Designing a minibinder against a 5-bromo-4-chloroindolyl phosphate hydrolysis protein

A helical protein surface that mixes nonpolar and charged side chains poses a problem of balance: a binder must shield the nonpolar groups from water without burying charges that have no partner. Here the surface belonged to the 5-bromo-4-chloroindolyl phosphate hydrolysis protein of Pseudoflavonifractor phocaeensis, possibly to just one domain of it, and the binder had 91 residues. All structures, and the effect of every substitution, were computed rather than measured.

Target sequence: MDQPKAKQESAPKGMEREDAVLAEIRSVNDLIENPELSRKIDRIGEITGKIFAYLRENPDKEDQLRSFLSYYLPTTLKVLRAYAQMESQDVEGENITATKARIEGMMDKVVEGFEAQLDKLFQNNAMDITSDVAVLEQMLKSDGLSQGDGLQLGG

Starting binder sequence: EKEKIEELKKKLEELRELFDKFEKNGGTEEDFKYLFKMIDEFEKEIKKLSKDDDDKDEIKKLLVEIVELEVLVVDFILSKLDKYAKFFDDD

In silico complex, binder last:
Amino acid sequence: MDQPKAKQESAPKGMEREDAVLAEIRSVNDLIENPELSRKIDRIGEITGKIFAYLRENPDKEDQLRSFLSYYLPTTLKVLRAYAQMESQDVEGENITATKARIEGMMDKVVEGFEAQLDKLFQNNAMDITSDVAVLEQMLKSDGLSQGDGLQLGG
Amino acid sequence: EKEKIEELKKKLEELRELFDKFEKNGGTEEDFKYLFKMIDEFEKEIKKLSKDDDDKDEIKKLLVEIVELEVLVVDFILSKLDKYAKFFDDD
Repeated sequence: MDQPKAKQESAPKGMEREDAVLAEIRSVNDLIENPELSRKIDRIGEITGKIFAYLRENPDKEDQLRSFLSYYLPTTLKVLRAYAQMESQDVEGENITATKARIEGMMDKVVEGFEAQLDKLFQNNAMDITSDVAVLEQMLKSDGLSQGDGLQLGG
Repeated sequence: EKEKIEELKKKLEELRELFDKFEKNGGTEEDFKYLFKMIDEFEKEIKKLSKDDDDKDEIKKLLVEIVELEVLVVDFILSKLDKYAKFFDDD
């Protein structure tokens, strides 16, 4: 079952990478018994999925969002795996309890931070694209020119 | 086994000092990736020792202490999330 491939994560295609990232988040979540923490991990998976959906429509934004996915998300997952390791070892003590509580509190900030970053990206994109495209589409529908293939606003 | 535990205790202190140095001097992303690699190797050594059951309490304490360090490193990295967004706001 756990025969890891000798291959590194060389630049996989966008859809295979998306599935692998979401599967990793679910894998970490399966290790967590705390239901409140598990729900926050589910929320991170949802945000990550929305980021991937955004990238499908905005591939030129990949480097900006890849930094969040390549740095902040893996960093968060390292902490969650450490949390699960502490649960599996049945470790007791005041330091262990404090560390678990710190991780639980940190996850609220992680979710808020990821949501804020995502909202900023969608707000900027929505202001520029929605106003121009919606007006143009309404004009085309009014004139009966709904094809749109030759209506590229390049340049 | 007791020698290995003492080696791990010394390594833990070195990792704490390394993080303190990176935190104060503004460590790079590469610096923190290196620190995480060292923490991961530390945890693997702990797993090998826990199979023996000879010094369970000290092994559990080392596990807690390395996780505490990892949490501090992650908390520091995540505190930069807002500042990172401001860099991208700069037209």

The starting binder could not be placed on the target with confidence. Each mutant was made from, and compared with, the best binder up to that point, called the parent sequence.

(1) F36Y, in the binder's second helix, left predicted binding essentially unchanged. The substitution added a hydroxyl to an aromatic ring, but neither version docked reliably, so there were no trustworthy contacts to compare. The parent sequence was kept.

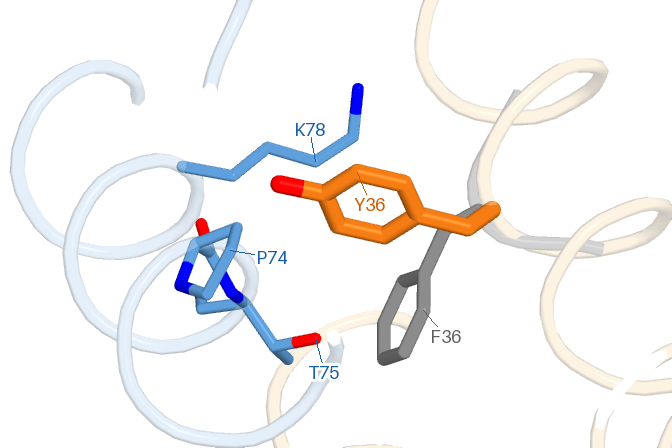
F36Y near target P74, T75 and K78, with the old binder laid onto the new pose; in the close-ups the old side chain is gray, the new one orange and the target's residues blue. Only one of the repeated predictions is pictured each time, with dashes for its possible hydrogen bonds; the text follows the consensus of the predictions, so the two can differ.

(2) L72Y, in the third helix, was predicted to be tolerated, with no real gain. Exchanging an aliphatic side chain for a larger aromatic one left the binder's placement uncertain, and the substitution was not retained.

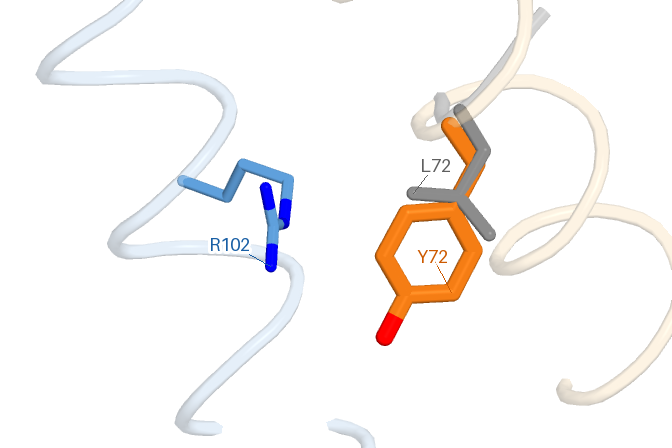
L72Y, shown with target R102.

(3) L78F, farther along the third helix, ranked far better. The binder now adopted a well-defined pose, with the new ring against target Y72, V110 and F114. Phenylalanine is broader and more rigid than leucine, and it probably filled this aromatic and aliphatic patch well enough to anchor the helix. This mutant became the parent sequence.

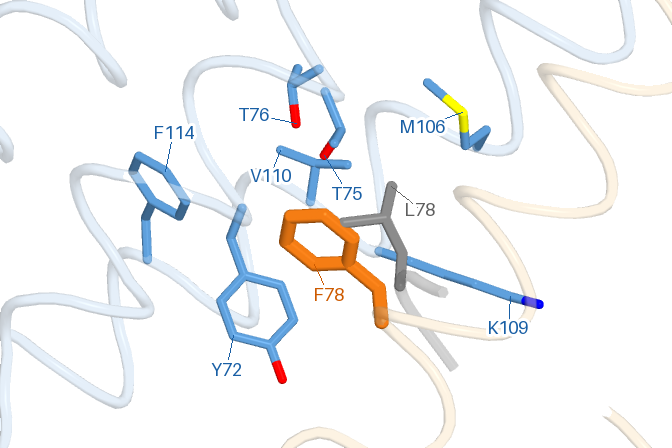
L78F among target Y72, T75, T76, M106, K109, V110 and F114.

(4) E68F in the third helix, together with A85L in the loop that follows it, reduced predicted binding. Binder E68 had formed a hydrogen bond with target T99, whereas phenylalanine could only lie against T99 and R102. The leucine reached target Y72 and made a backbone hydrogen bond to target Q117, where alanine had made no consistent contact. The pose also moved, taking binder E29 and F32 off target Y71. Loss of the polar bond was a plausible cost, but this pair could not separate the two effects. Neither substitution was kept.

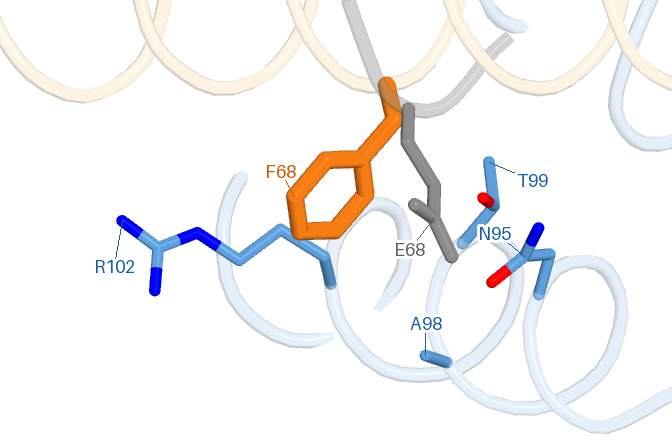
E68F beside target N95, A98, T99 and R102.

(5) F36Y in the second helix, combined with K60A in the third, was inferior by the score. Binder F36 had rested on target T75 and K78, and tyrosine kept only K78. Binder K60 had grazed target D90, while alanine met target V91. The binder shifted, losing a hydrogen bond from its E29 to target S67 and a salt bridge from its E70 to target K78. These losses may have outweighed the new packing, though either substitution could have caused them. The parent sequence stood.

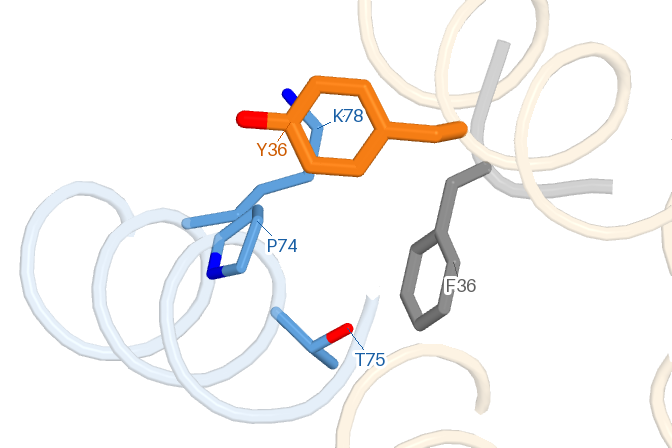
F36Y with target P74, T75 and K78.

(6) F78R and K83H, both in the third helix, were predicted to be severely damaging. No reliable pose remained. The ring that had contacted target Y72, V110 and F114 was gone, as was binder K83, which had paired with target E112 and lain against A116. Placing a charged arginine at a largely nonpolar patch was the likelier cause, although the lost salt bridge may have contributed. The mutant was discarded.

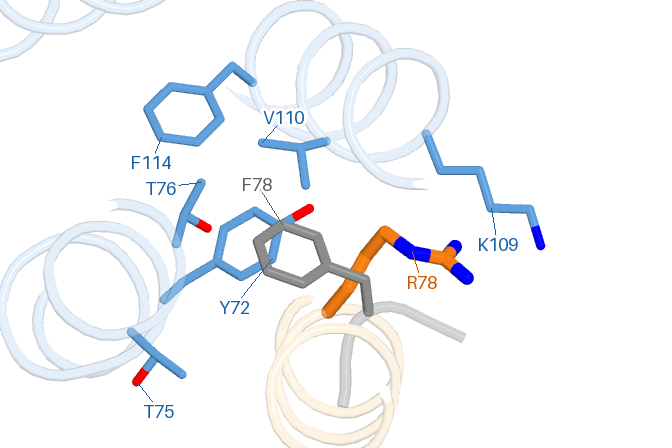
F78R, drawn with target Y72, T75, T76, K109, V110 and F114.

(7) E43F, in the second helix, ranked worse. The glutamate had formed a salt bridge with target K78, whereas phenylalanine packed against target A82 and Q85. Binder E70 also lost its bridge to the same lysine. The added nonpolar contact apparently did not repay the loss of charge pairing, and E43 was retained.

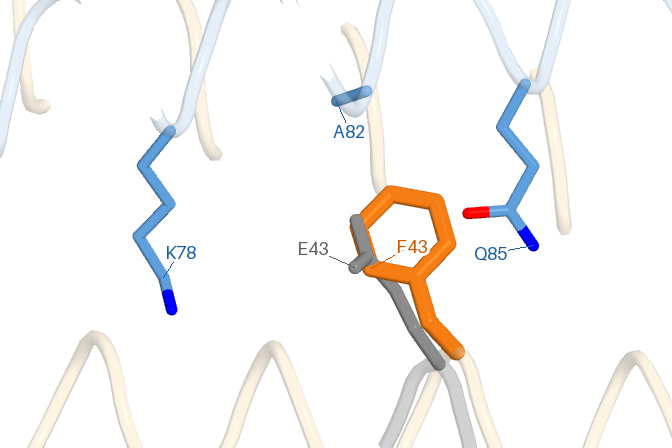
E43F near target K78, A82 and Q85.

(8) With F36L in the second helix and F78N in the third, predicted binding was reduced. Leucine preserved the contacts with target T75 and K78 and added a backbone hydrogen bond to K78. Asparagine, however, only brushed target Y72, T76, M106 and V110, where phenylalanine had packed firmly, and binder E43 lost its salt bridge to target K78. A small polar amide probably covered the patch poorly, although its effect was not isolated. The pair was not carried forward.

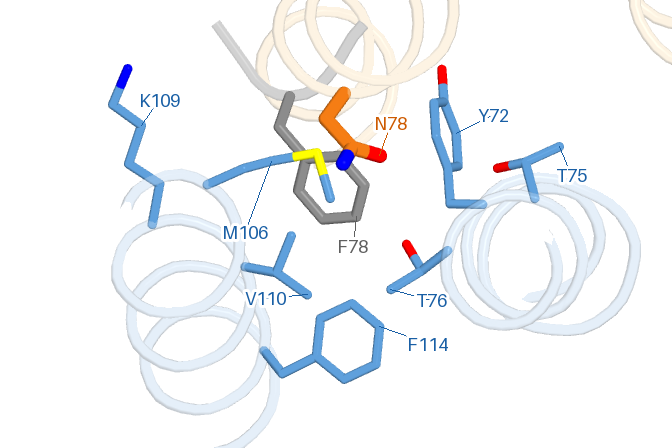
F78N among target Y72, T75, T76, M106, K109, V110 and F114.

(9) F36M, in the second helix, was predicted to be tolerated. Methionine kept the contact with target T75 but not with K78. In a shifted pose, binder E29 exchanged its hydrogen bond to target S67 for one to Y72, and packing was lost at target Y71 but gained at M86 and K109. A long, flexible nonpolar side chain thus seemed able to stand in for the ring. With no clear gain, the parent sequence was kept.

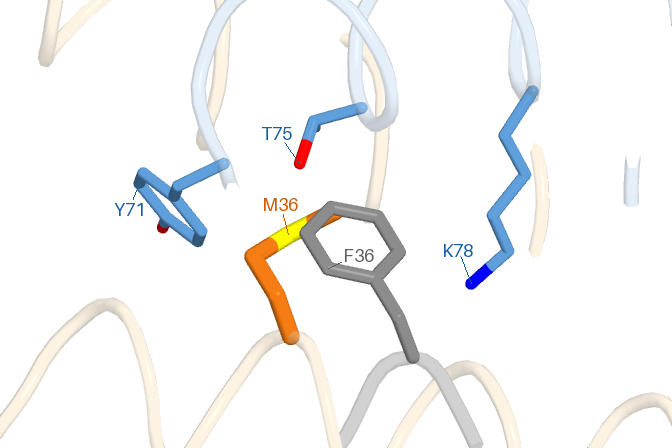
F36M with target Y71, T75 and K78.

(10) K33I in the second helix, with K86R in the final loop, improved predicted binding greatly. Isoleucine lay against target Y71, as lysine had, but offered the ring a wholly nonpolar surface. The loop residue remained peripheral, its light contact moving from target K120 to Q64. The pose changed so that binder F36 reached target Y72, binder K37 reached target Y71 and binder F78 reached target F68, while binder E29 and F32 left target Y71. Better packing around these aromatic residues may have explained the gain, but neither substitution could be credited alone. Both entered the parent sequence.

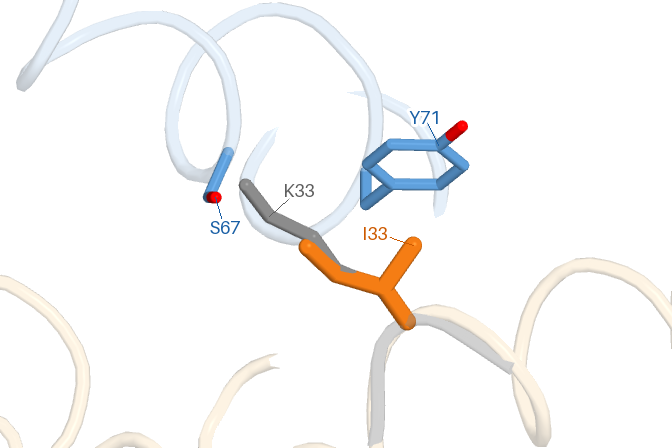
K33I beside target S67 and Y71, with the old binder laid onto the new pose.

(11) E68F, now made alone in the third helix, was far inferior by the score. As in mutant 4, a hydrogen bond to target T99 gave way to packing against T99 and R102. The binder moved, pulling its F36 off target Y71 and Y72 and its F78 off target F68. This polar part of the target evidently suited a carboxylate better than a bulky ring, and the glutamate stayed.

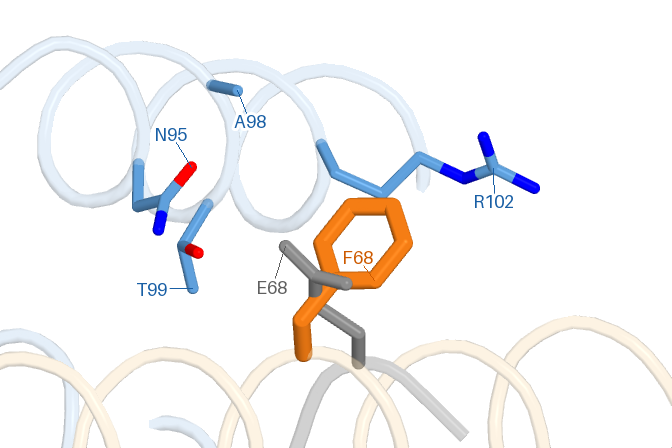
E68F, shown with target N95, A98, T99 and R102.

(12) F36V, in the second helix, was predicted to be damaging. Phenylalanine had spanned target Y71, Y72 and T75, but valine reached only Y71. A distant backbone hydrogen bond between binder F88 and target N124 also disappeared. Since methionine had been tolerated in an earlier parent sequence, valine probably lacked reach more than aromatic character. F36 was kept.

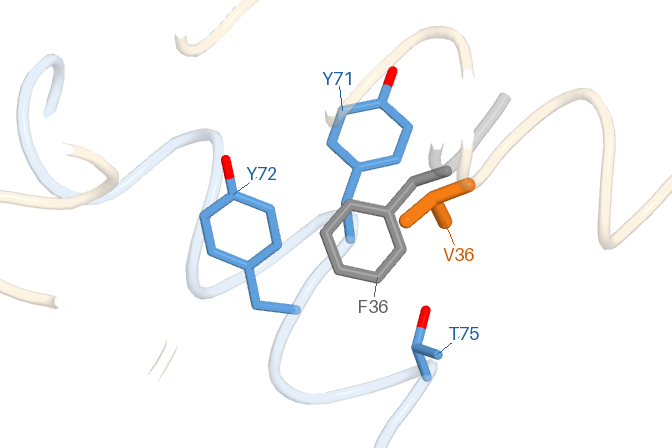
F36V near target Y71, Y72 and T75.

(13) I77M and Y84F, both in the third helix, ranked worse. Methionine contacted target Y72 just as isoleucine had. Binder Y84 had both packed against that tyrosine and made a hydrogen bond with it involving the backbone, whereas phenylalanine hardly reached it. Binder F36 also lost contact with target Y72, although binder E29 gained a hydrogen bond there. Looser packing around this residue was a likely cause, and neither substitution was retained.

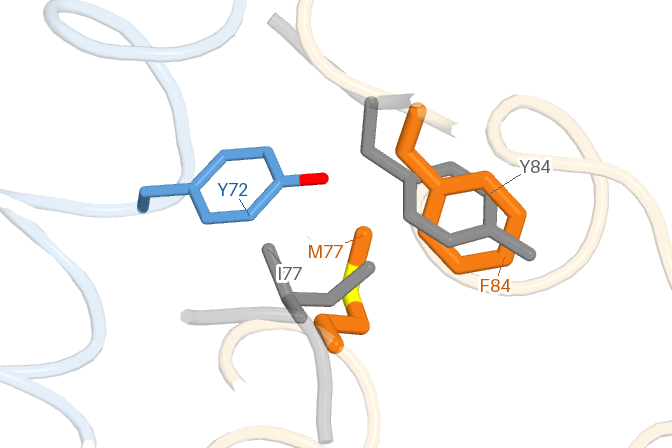
I77M and Y84F with target Y72.

(14) V71F, in the third helix, sharply reduced predicted binding. Valine had nestled among target V79, R102, I103 and M106, and the larger ring kept only I103 and M106. The pose shifted, separating binder F36, K37 and F78 from target Y72, Y71 and F68, respectively. The site was probably too tight for phenylalanine, so the extra bulk displaced the binder. Valine was kept.

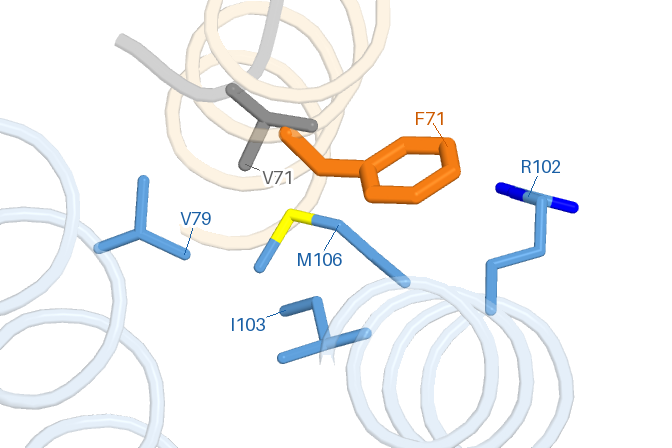
V71F among target V79, R102, I103 and M106.

(15) A85L, made alone in the final loop, was predicted to be advantageous. Alanine had grazed target Y72 and Q117, and leucine made similarly light contacts with target Q64, L65, F68, F114 and Q117. The larger change was at binder F87, which left target F68, packed against Y54 and L55, and made a backbone hydrogen bond to K61. Leucine may therefore have acted by repositioning the loop, outweighing the loss of binder F78's contact with target F68 and binder D75's salt bridge to target K109. The result suggested that E68F had been the liability in mutant 4, although the parent sequences differed. A85L was carried forward.

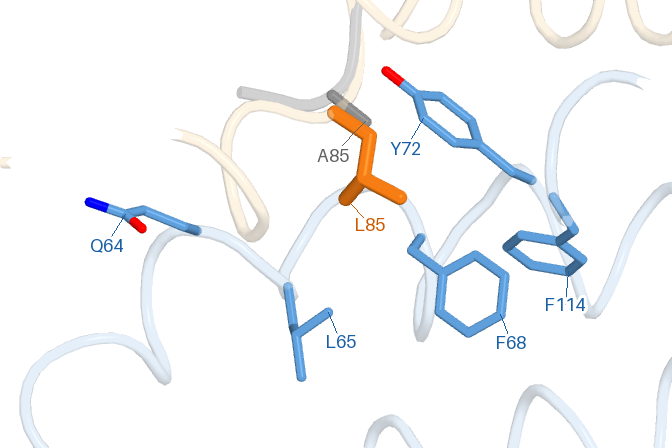
A85L near target Q64, L65, F68, Y72 and F114.

(16) F78V with Y84F, both in the third helix, ranked far worse. The binder could no longer be docked with confidence. Binder F78 had covered target Y72, V110 and F114, and binder Y84 had packed and hydrogen-bonded with target Y72. Because Y84F had left a defined pose in mutant 13, the small valine was the stronger suspect, though the two effects may have compounded. The parent sequence was kept.

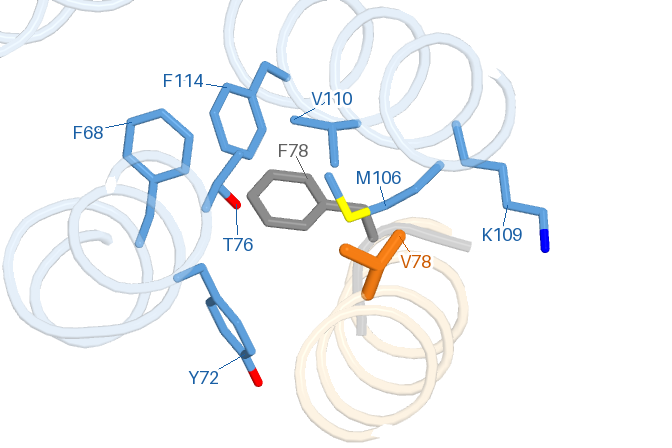
F78V, drawn with target F68, Y72, T76, M106, K109, V110 and F114.

The best design overall was mutant 15, carrying K33I, L78F, A85L and K86R. It ranked far better than the starting binder, and its interface was predicted with confidence.

Final binder sequence: EKEKIEELKKKLEELRELFDKFEKNGGTEEDFIYLFKMIDEFEKEIKKLSKDDDDKDEIKKLLVEIVELEVLVVDFIFSKLDKYLRFFDDD

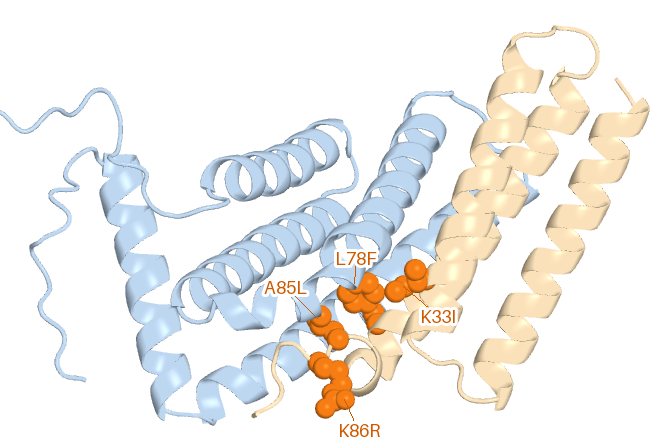
The whole final complex, with the target pale blue, the binder pale orange and the side chains that differ from the start as orange spheres.

The predictions favored a nonpolar core with a precise fit. Binder position 78 needed a large hydrophobic ring against target Y72, V110 and F114, whereas position 71 suited a compact valine among target V79, R102, I103 and M106. Around target Y71 and Y72, the favored arrangement had a long nonpolar side chain at binder position 36 and, on evidence from paired substitutions only, isoleucine at 33 and tyrosine at 84. In the loop, leucine at 85 was preferred to alanine, with binder F87 and F88 covering the surface around target I51.

Around this core, the predictions favored acidic partners for the target's polar and basic residues: binder E68 for target T99 and R102, and binder E43 for target K78. Binder D40 and E70 also paired with target K78, and binder D82 and D89 with target K120, although those positions were never varied. The changes to avoid were replacing E43 or E68 with an aromatic ring, crowding position 71, shortening position 36 to valine and, judging from the double mutants, placing a small, polar or charged side chain at position 78.